The starting design is a 63-residue minibinder with two helices joined by a long, acidic loop. It sits against a mostly helical surface of inosine-5-monophosphate dehydrogenase from Rhodocyclales, shown here as what may be a single domain.

Target sequence: MPKRTLRQVVTGQTLVSALPDTTVRAAAVAMANQSVGAILVVNESGRLIGLFTERDALNRVVARGLDPNQTQLATVMTDKLQTAPPDKTLGYALHLMFEGGFRHVPVVEDGRPVGMVSARNALGLEILQFEKELKERDHIAEIL

Starting binder: MSKKELRKKRRSFHKRMARAIINGEDFSWYDEDEEDEDEDEDEDEEILDMADFLYSITMDYLQ

On binder helix 1, F13 rests on target F130, and I21 nestles among target P2, G91, L94 and H95. Helix 2 lays M50, F53, L54 and I57 along a largely hydrophobic strip that includes target M97, F98, A119 and L123. The loop brings W29 against target Q129, F130 and E133. All structures and binding effects here are computed, so treat them as plausible estimates rather than measurements.

## Design 1: T58I

T58I is predicted to weaken binding, so the start remains the working design. The threonine on helix 2 lies against target I127. Isoleucine looks like a natural hydrophobic partner, but the variant cannot be placed reliably, perhaps because there is little room for extra bulk.

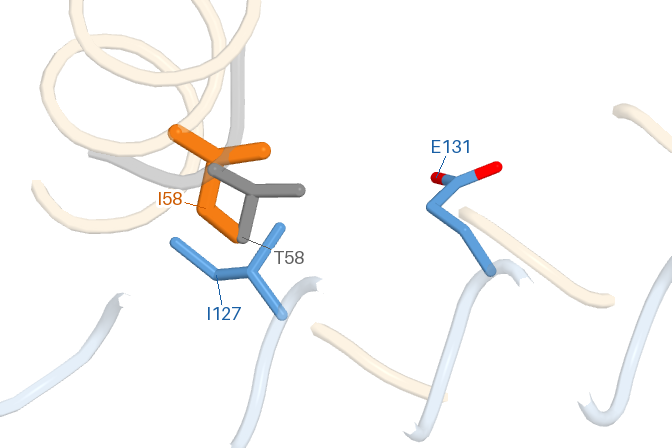
T58I near target I127 and E131, with the old side chain gray, the new one orange and target residues blue. Each close-up shows one of several predicted models, with close polar atoms joined by dashes; the text counts only contacts that most of the models share.

## Design 2: S56A/I57T/D60P

Predicted affinity falls sharply with S56A/I57T/D60P, and no dependable binding mode emerges. Binder I57 normally covers target A119 and L123, while the other two positions only graze the surface. Threonine offers less hydrophobic cover and proline tends to break helices, so either could be responsible.

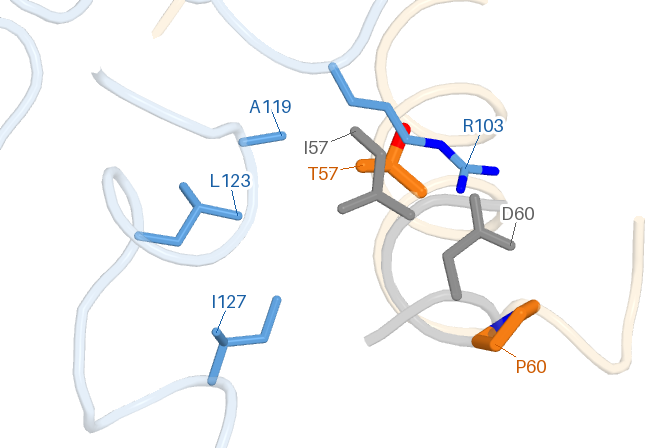
I57T and D60P with target R103, A119, L123 and I127.

## Design 3: I22N

I22N is expected to hurt badly. This helix 1 isoleucine only brushes target H95, and the variant's placement is uncertain, so the contacts do not explain the loss. Asparagine, polar and a poor helix former, may unsettle the binder's own fold.

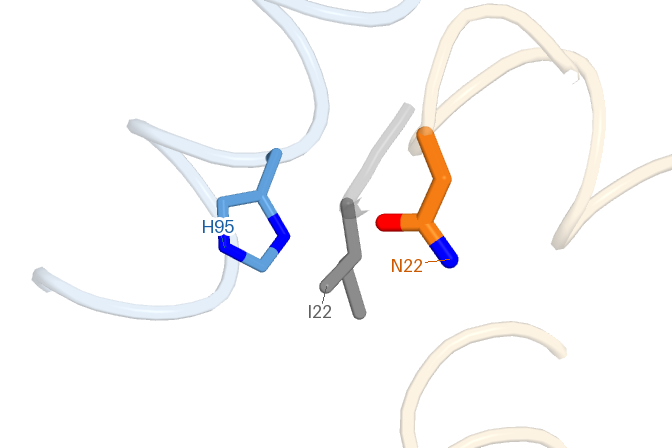
I22N beside target H95.

## Design 4: E46A/D60T/L62F

With E46A/D60T/L62F, the binder is predicted to bind more weakly, and its position becomes unclear. Alanine cannot keep the hydrogen bond from binder E46 to target H95. Threonine is less suited to a helix, and phenylalanine adds bulk where L62 meets target I127 and E131. Their effects cannot be separated.

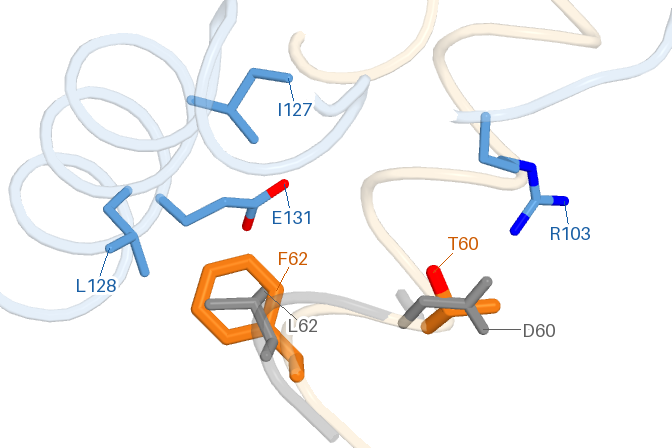
L62F and D60T with target R103, I127, L128 and E131.

## Design 5: R10K/F13Y/I21L

R10K/F13Y/I21L lowers predicted affinity by a large margin and leaves no trustworthy complex. Each replacement is conservative, but each alters a contact on helix 1: R10's salt bridge to target E131, F13's contact with target F130, and I21's fit around target G91. Exact side-chain shape may matter along this face.

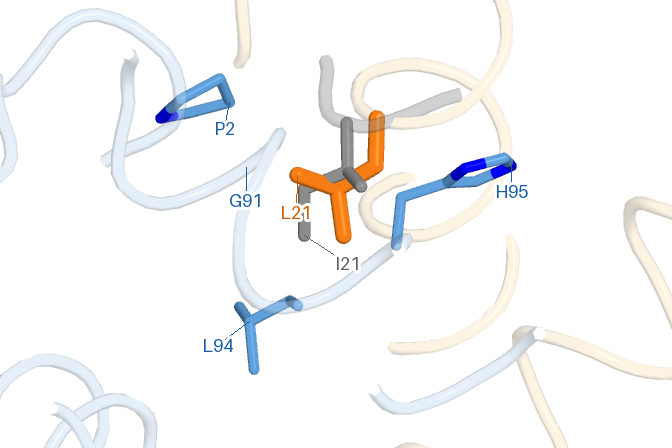
I21L among target P2, G91, L94 and H95.

## Design 6: L54F

L54F is predicted to tighten binding and enters the working design. The leucine on helix 2 reaches target L123, whereas phenylalanine spans both L123 and L94. The larger ring probably fills hydrophobic space between them. Contacts also shift elsewhere, with binder F13 picking up target I127 and binder Y61 letting go of it.

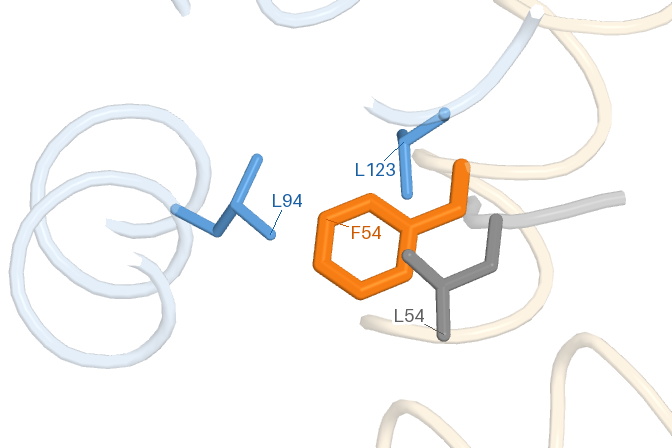
L54F with target L94 and L123.

## Design 7: F13Y/D49W/L62I

Against the L54F working design, F13Y/D49W/L62I is predicted to bind far more weakly, with no reliable placement. Tyrosine adds a hydroxyl where F13 meets target E126, I127 and F130. Tryptophan adds bulk beside target F98, and isoleucine reshapes the contact with target I127 and L128. F13Y again accompanies a large loss, though it has not been isolated.

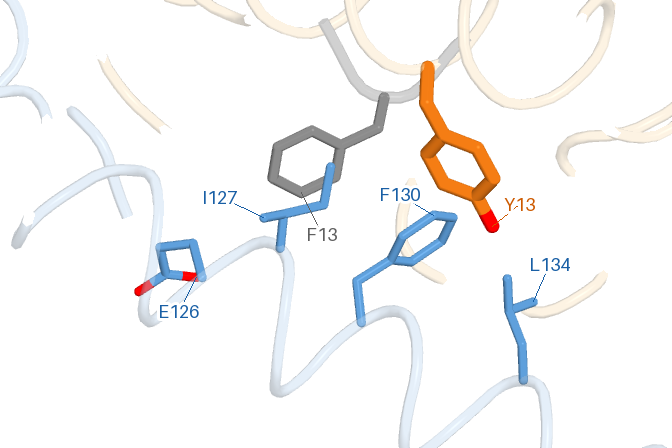
F13Y, laid onto the earlier design's pose, with target E126, I127, F130 and L134.

## Design 8: R10N/Y30W/M50F

A large drop in predicted affinity follows R10N/Y30W/M50F. Asparagine gives up the salt bridge to target E131, and tryptophan may disrupt the hydrogen bond from binder Y30 to target E133. A rigid ring also replaces flexible M50 against target H95 and F98. With the new complex unresolved, these are only candidate causes.

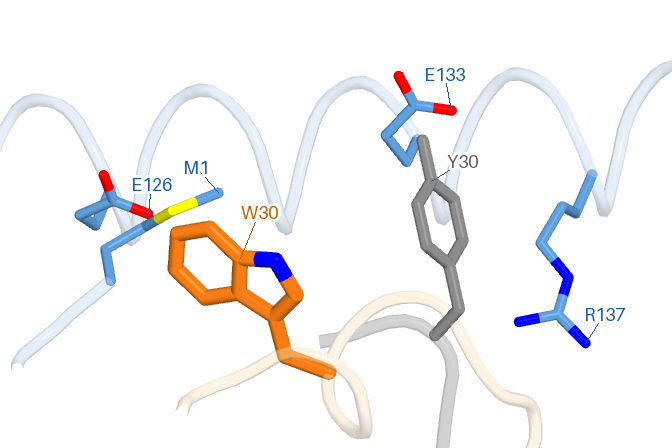
Y30W, superimposed on the earlier design's pose, near target M1, E126, E133 and R137.

## Design 9: F27L/F53Y/T58E

F27L/F53Y/T58E is expected to hurt severely, and it yields no convincing bound arrangement. The original residues all have nonpolar partners: F27 meets target P2, F53 meets target M97 and F98, and T58 meets target L123 and I127. Burying a hydroxyl or a charge in such places is plausibly costly.

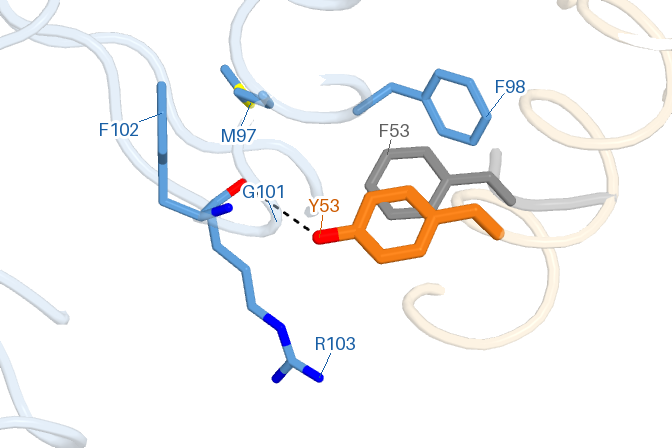
F53Y with target M97, F98, G101, F102 and R103.

## Design 10: R16Q/E32D/L62R

Predicted affinity falls with R16Q/E32D/L62R. The shorter aspartate loses E32's salt bridge to target R137. Arginine gives up L62's hydrophobic contact with target I127 and L128 and merely skims target E131. Binder R16 has little contact to lose, so the other two replacements are the likelier causes.

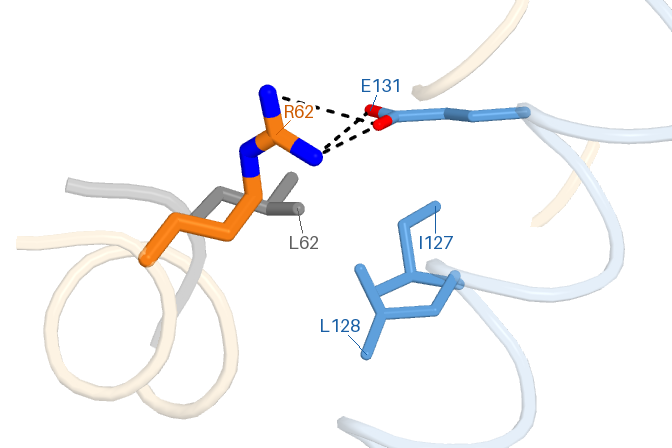
L62R near target I127, L128 and E131.

## Design 11: W29Y/E46R/D60E

Predicted affinity rises with W29Y/E46R/D60E, and all three join L54F in the working design. In the loop, tyrosine keeps the tryptophan's contacts with target Q129, F130 and E133 and adds a hydrogen bond to target E126.

On helix 2, R46 still hydrogen bonds to target H95, while turning a like-charge approach to target E99 into a salt bridge. E60, longer than aspartate, forms a salt bridge with target R103. Each change makes chemical sense, but none can be credited alone.

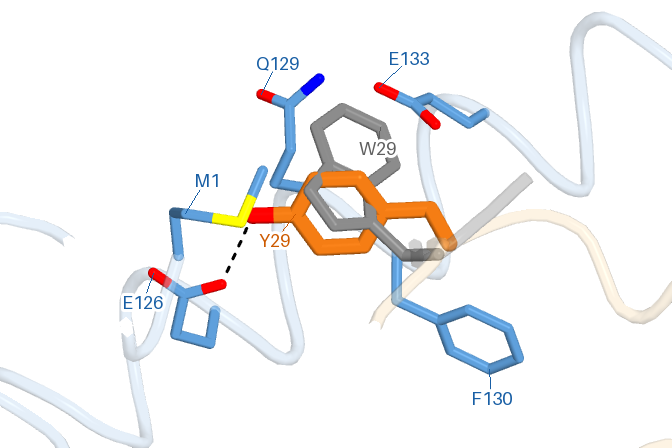
W29Y with target M1, E126, Q129, F130 and E133.

## Design 12: H14F/M17F/T58S

H14F/M17F/T58S is expected to help, and this variant becomes the working design. F14 settles against target I127, which histidine hardly reaches. F17 keeps methionine's contact with target E126 and trades target L123 for M1, P2 and L94. The smaller S58 still meets target L123 and I127.

Nearby, binder Y29 gains a hydrogen bond to the backbone of target M1. Broader aromatic coverage from helix 1 is a reasonable explanation, although the serine may also contribute.

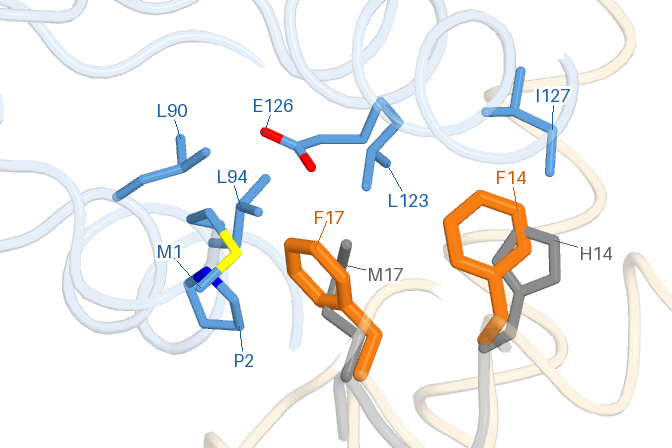
M17F and H14F with target residues including M1, P2, L94, E126 and I127.

## Design 13: Y29P

The Y29P variant is predicted to bind much more weakly than the new working design. Proline loses the hydrogen bonds to target E126 and the target M1 backbone, and only grazes target F130 and E133. This single replacement points to position 29 as important, through its contacts, its effect on loop shape, or both.

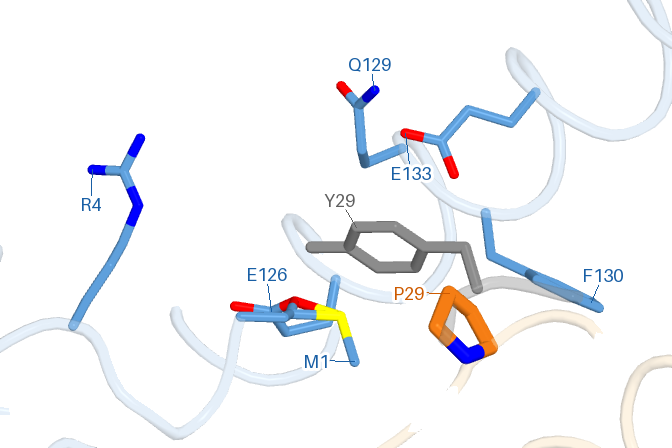
Y29P near target M1, E126, Q129, F130 and E133.

## Design 14: F17E/F53N/E60Y

F17E/F53N/E60Y sends predicted affinity steeply down, leaving the binder without a well-defined position. Charged or polar groups replace the rings that cover target M1, P2 and L94 from helix 1 and target M97 and F98 from helix 2. Tyrosine also cannot keep the salt bridge to target R103. Any of these losses could matter.

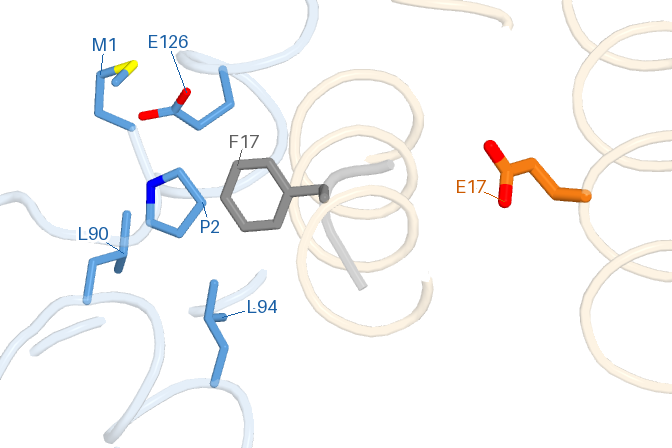
F17E, laid onto the earlier design's pose, with target M1, P2, L90, L94 and E126.

## Design 15: F17M/Y29G/Y55F

Weaker binding is predicted for F17M/Y29G/Y55F. Methionine retains target P2 and E126 but loses target M1 and L94, and glycine forfeits Y29's hydrogen bonds. Binder position 55 has no consistent target contact either way. The loss is smaller than with Y29P, suggesting that proline also imposes a backbone penalty, though the other replacements blur the comparison.

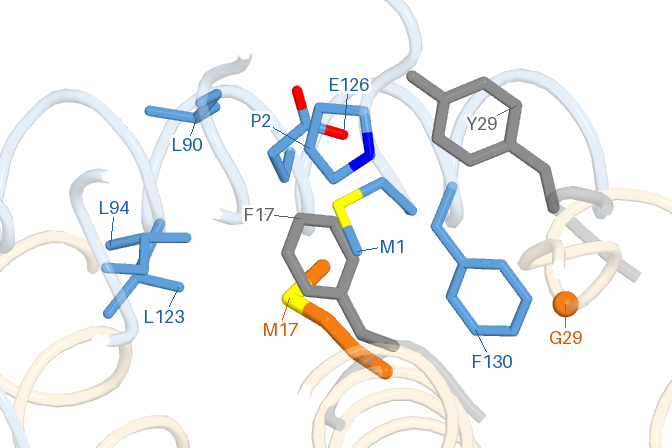
F17M and Y29G with target residues including M1, P2, L94, E126 and F130.

## Design 16: Y29H/Y61Q/L62W

Y29H/Y61Q/L62W is expected to hurt greatly. Histidine preserves much of Y29's role, including the hydrogen bond to target E126, but loses target M1. More changes at the end of helix 2, where Q61 abandons target R120, N121, G124 and L128, and W62 leaves target I127 and L128. Binder S58 loses its contacts too, suggesting that this end lifts away.

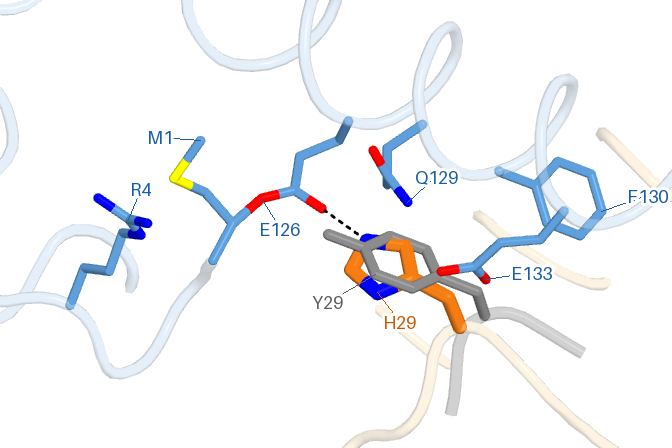
Y29H beside target M1, E126, Q129, F130 and E133.

## Design 17: A20R/I21V/F54Y

With A20R/I21V/F54Y, predicted binding is far weaker. R20 finds no stable partner, V21 keeps target G91 and H95, and Y54 even adds a hydrogen bond to the backbone of target L94. These local contacts do not explain the drop. Binder F27 loses its contact with target M1 and Y29 its hydrogen bond there, so a shift in fit may be involved.

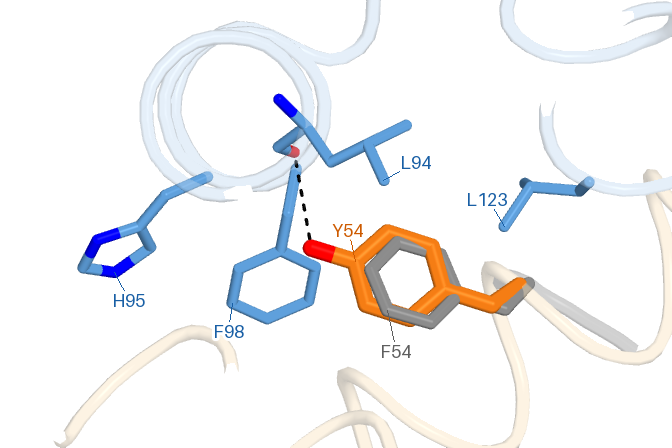
F54Y with target L94, H95, F98 and L123.

## Design 18: F14N/F27L/E34I

Predicted affinity falls a long way with F14N/F27L/E34I, and no credible complex results. The replacements remove the rings that lie on target I127 and on target M1 and P2, while loop residue E34 has no lasting target contact. Reduced hydrophobic coverage is the simplest inference.

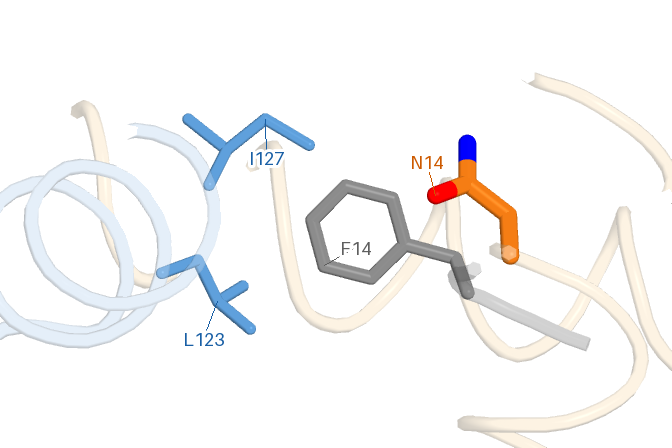
F14N, superimposed on the earlier design's pose, near target L123 and I127.

## What this target wants

The best design overall is design 12, which carries H14F/M17F/W29Y/E46R/L54F/T58S/D60E. It is predicted to bind far more tightly than the start, with a confidently modelled interface.

Final binder: MSKKELRKKRRSFFKRFARAIINGEDFSYYDEDEEDEDEDEDEDERILDMADFFYSISMEYLQ

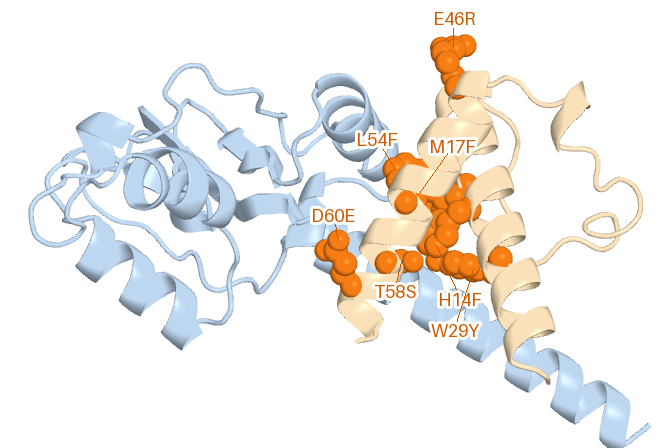
The final complex, with the target pale blue, the binder pale orange and side chains that differ from the start as orange spheres.

The predictions favor a broad hydrophobic face built from both helices. On helix 1, phenylalanines at 13 and 14 cover the area around target I127 and F130, F17 meets the target's N-terminus and L94, and I21 fits against target G91 and H95. On helix 2, M50 and F53 cover target F98, F54 spans target L94 and L123, and I57, Y61 and L62 hold down the far end. Phenylalanine at 54 is the only gain traced to a single replacement. Position 58 appears to suit a small, uncharged side chain.

Around that face, the favored design matches polar partners: tyrosine at binder position 29 for target E126 and the target M1 backbone, arginine at 46 for target E99, and glutamate at 60 for target R103.

The predictions argue against proline at 29, asparagine at 22 and isoleucine at 58. With less certainty, because the replacements come in groups, they also disfavor proline in helix 2, replacing Y61 or L62, and putting polar or charged groups in place of the interface phenylalanines, even the added hydroxyl of tyrosine.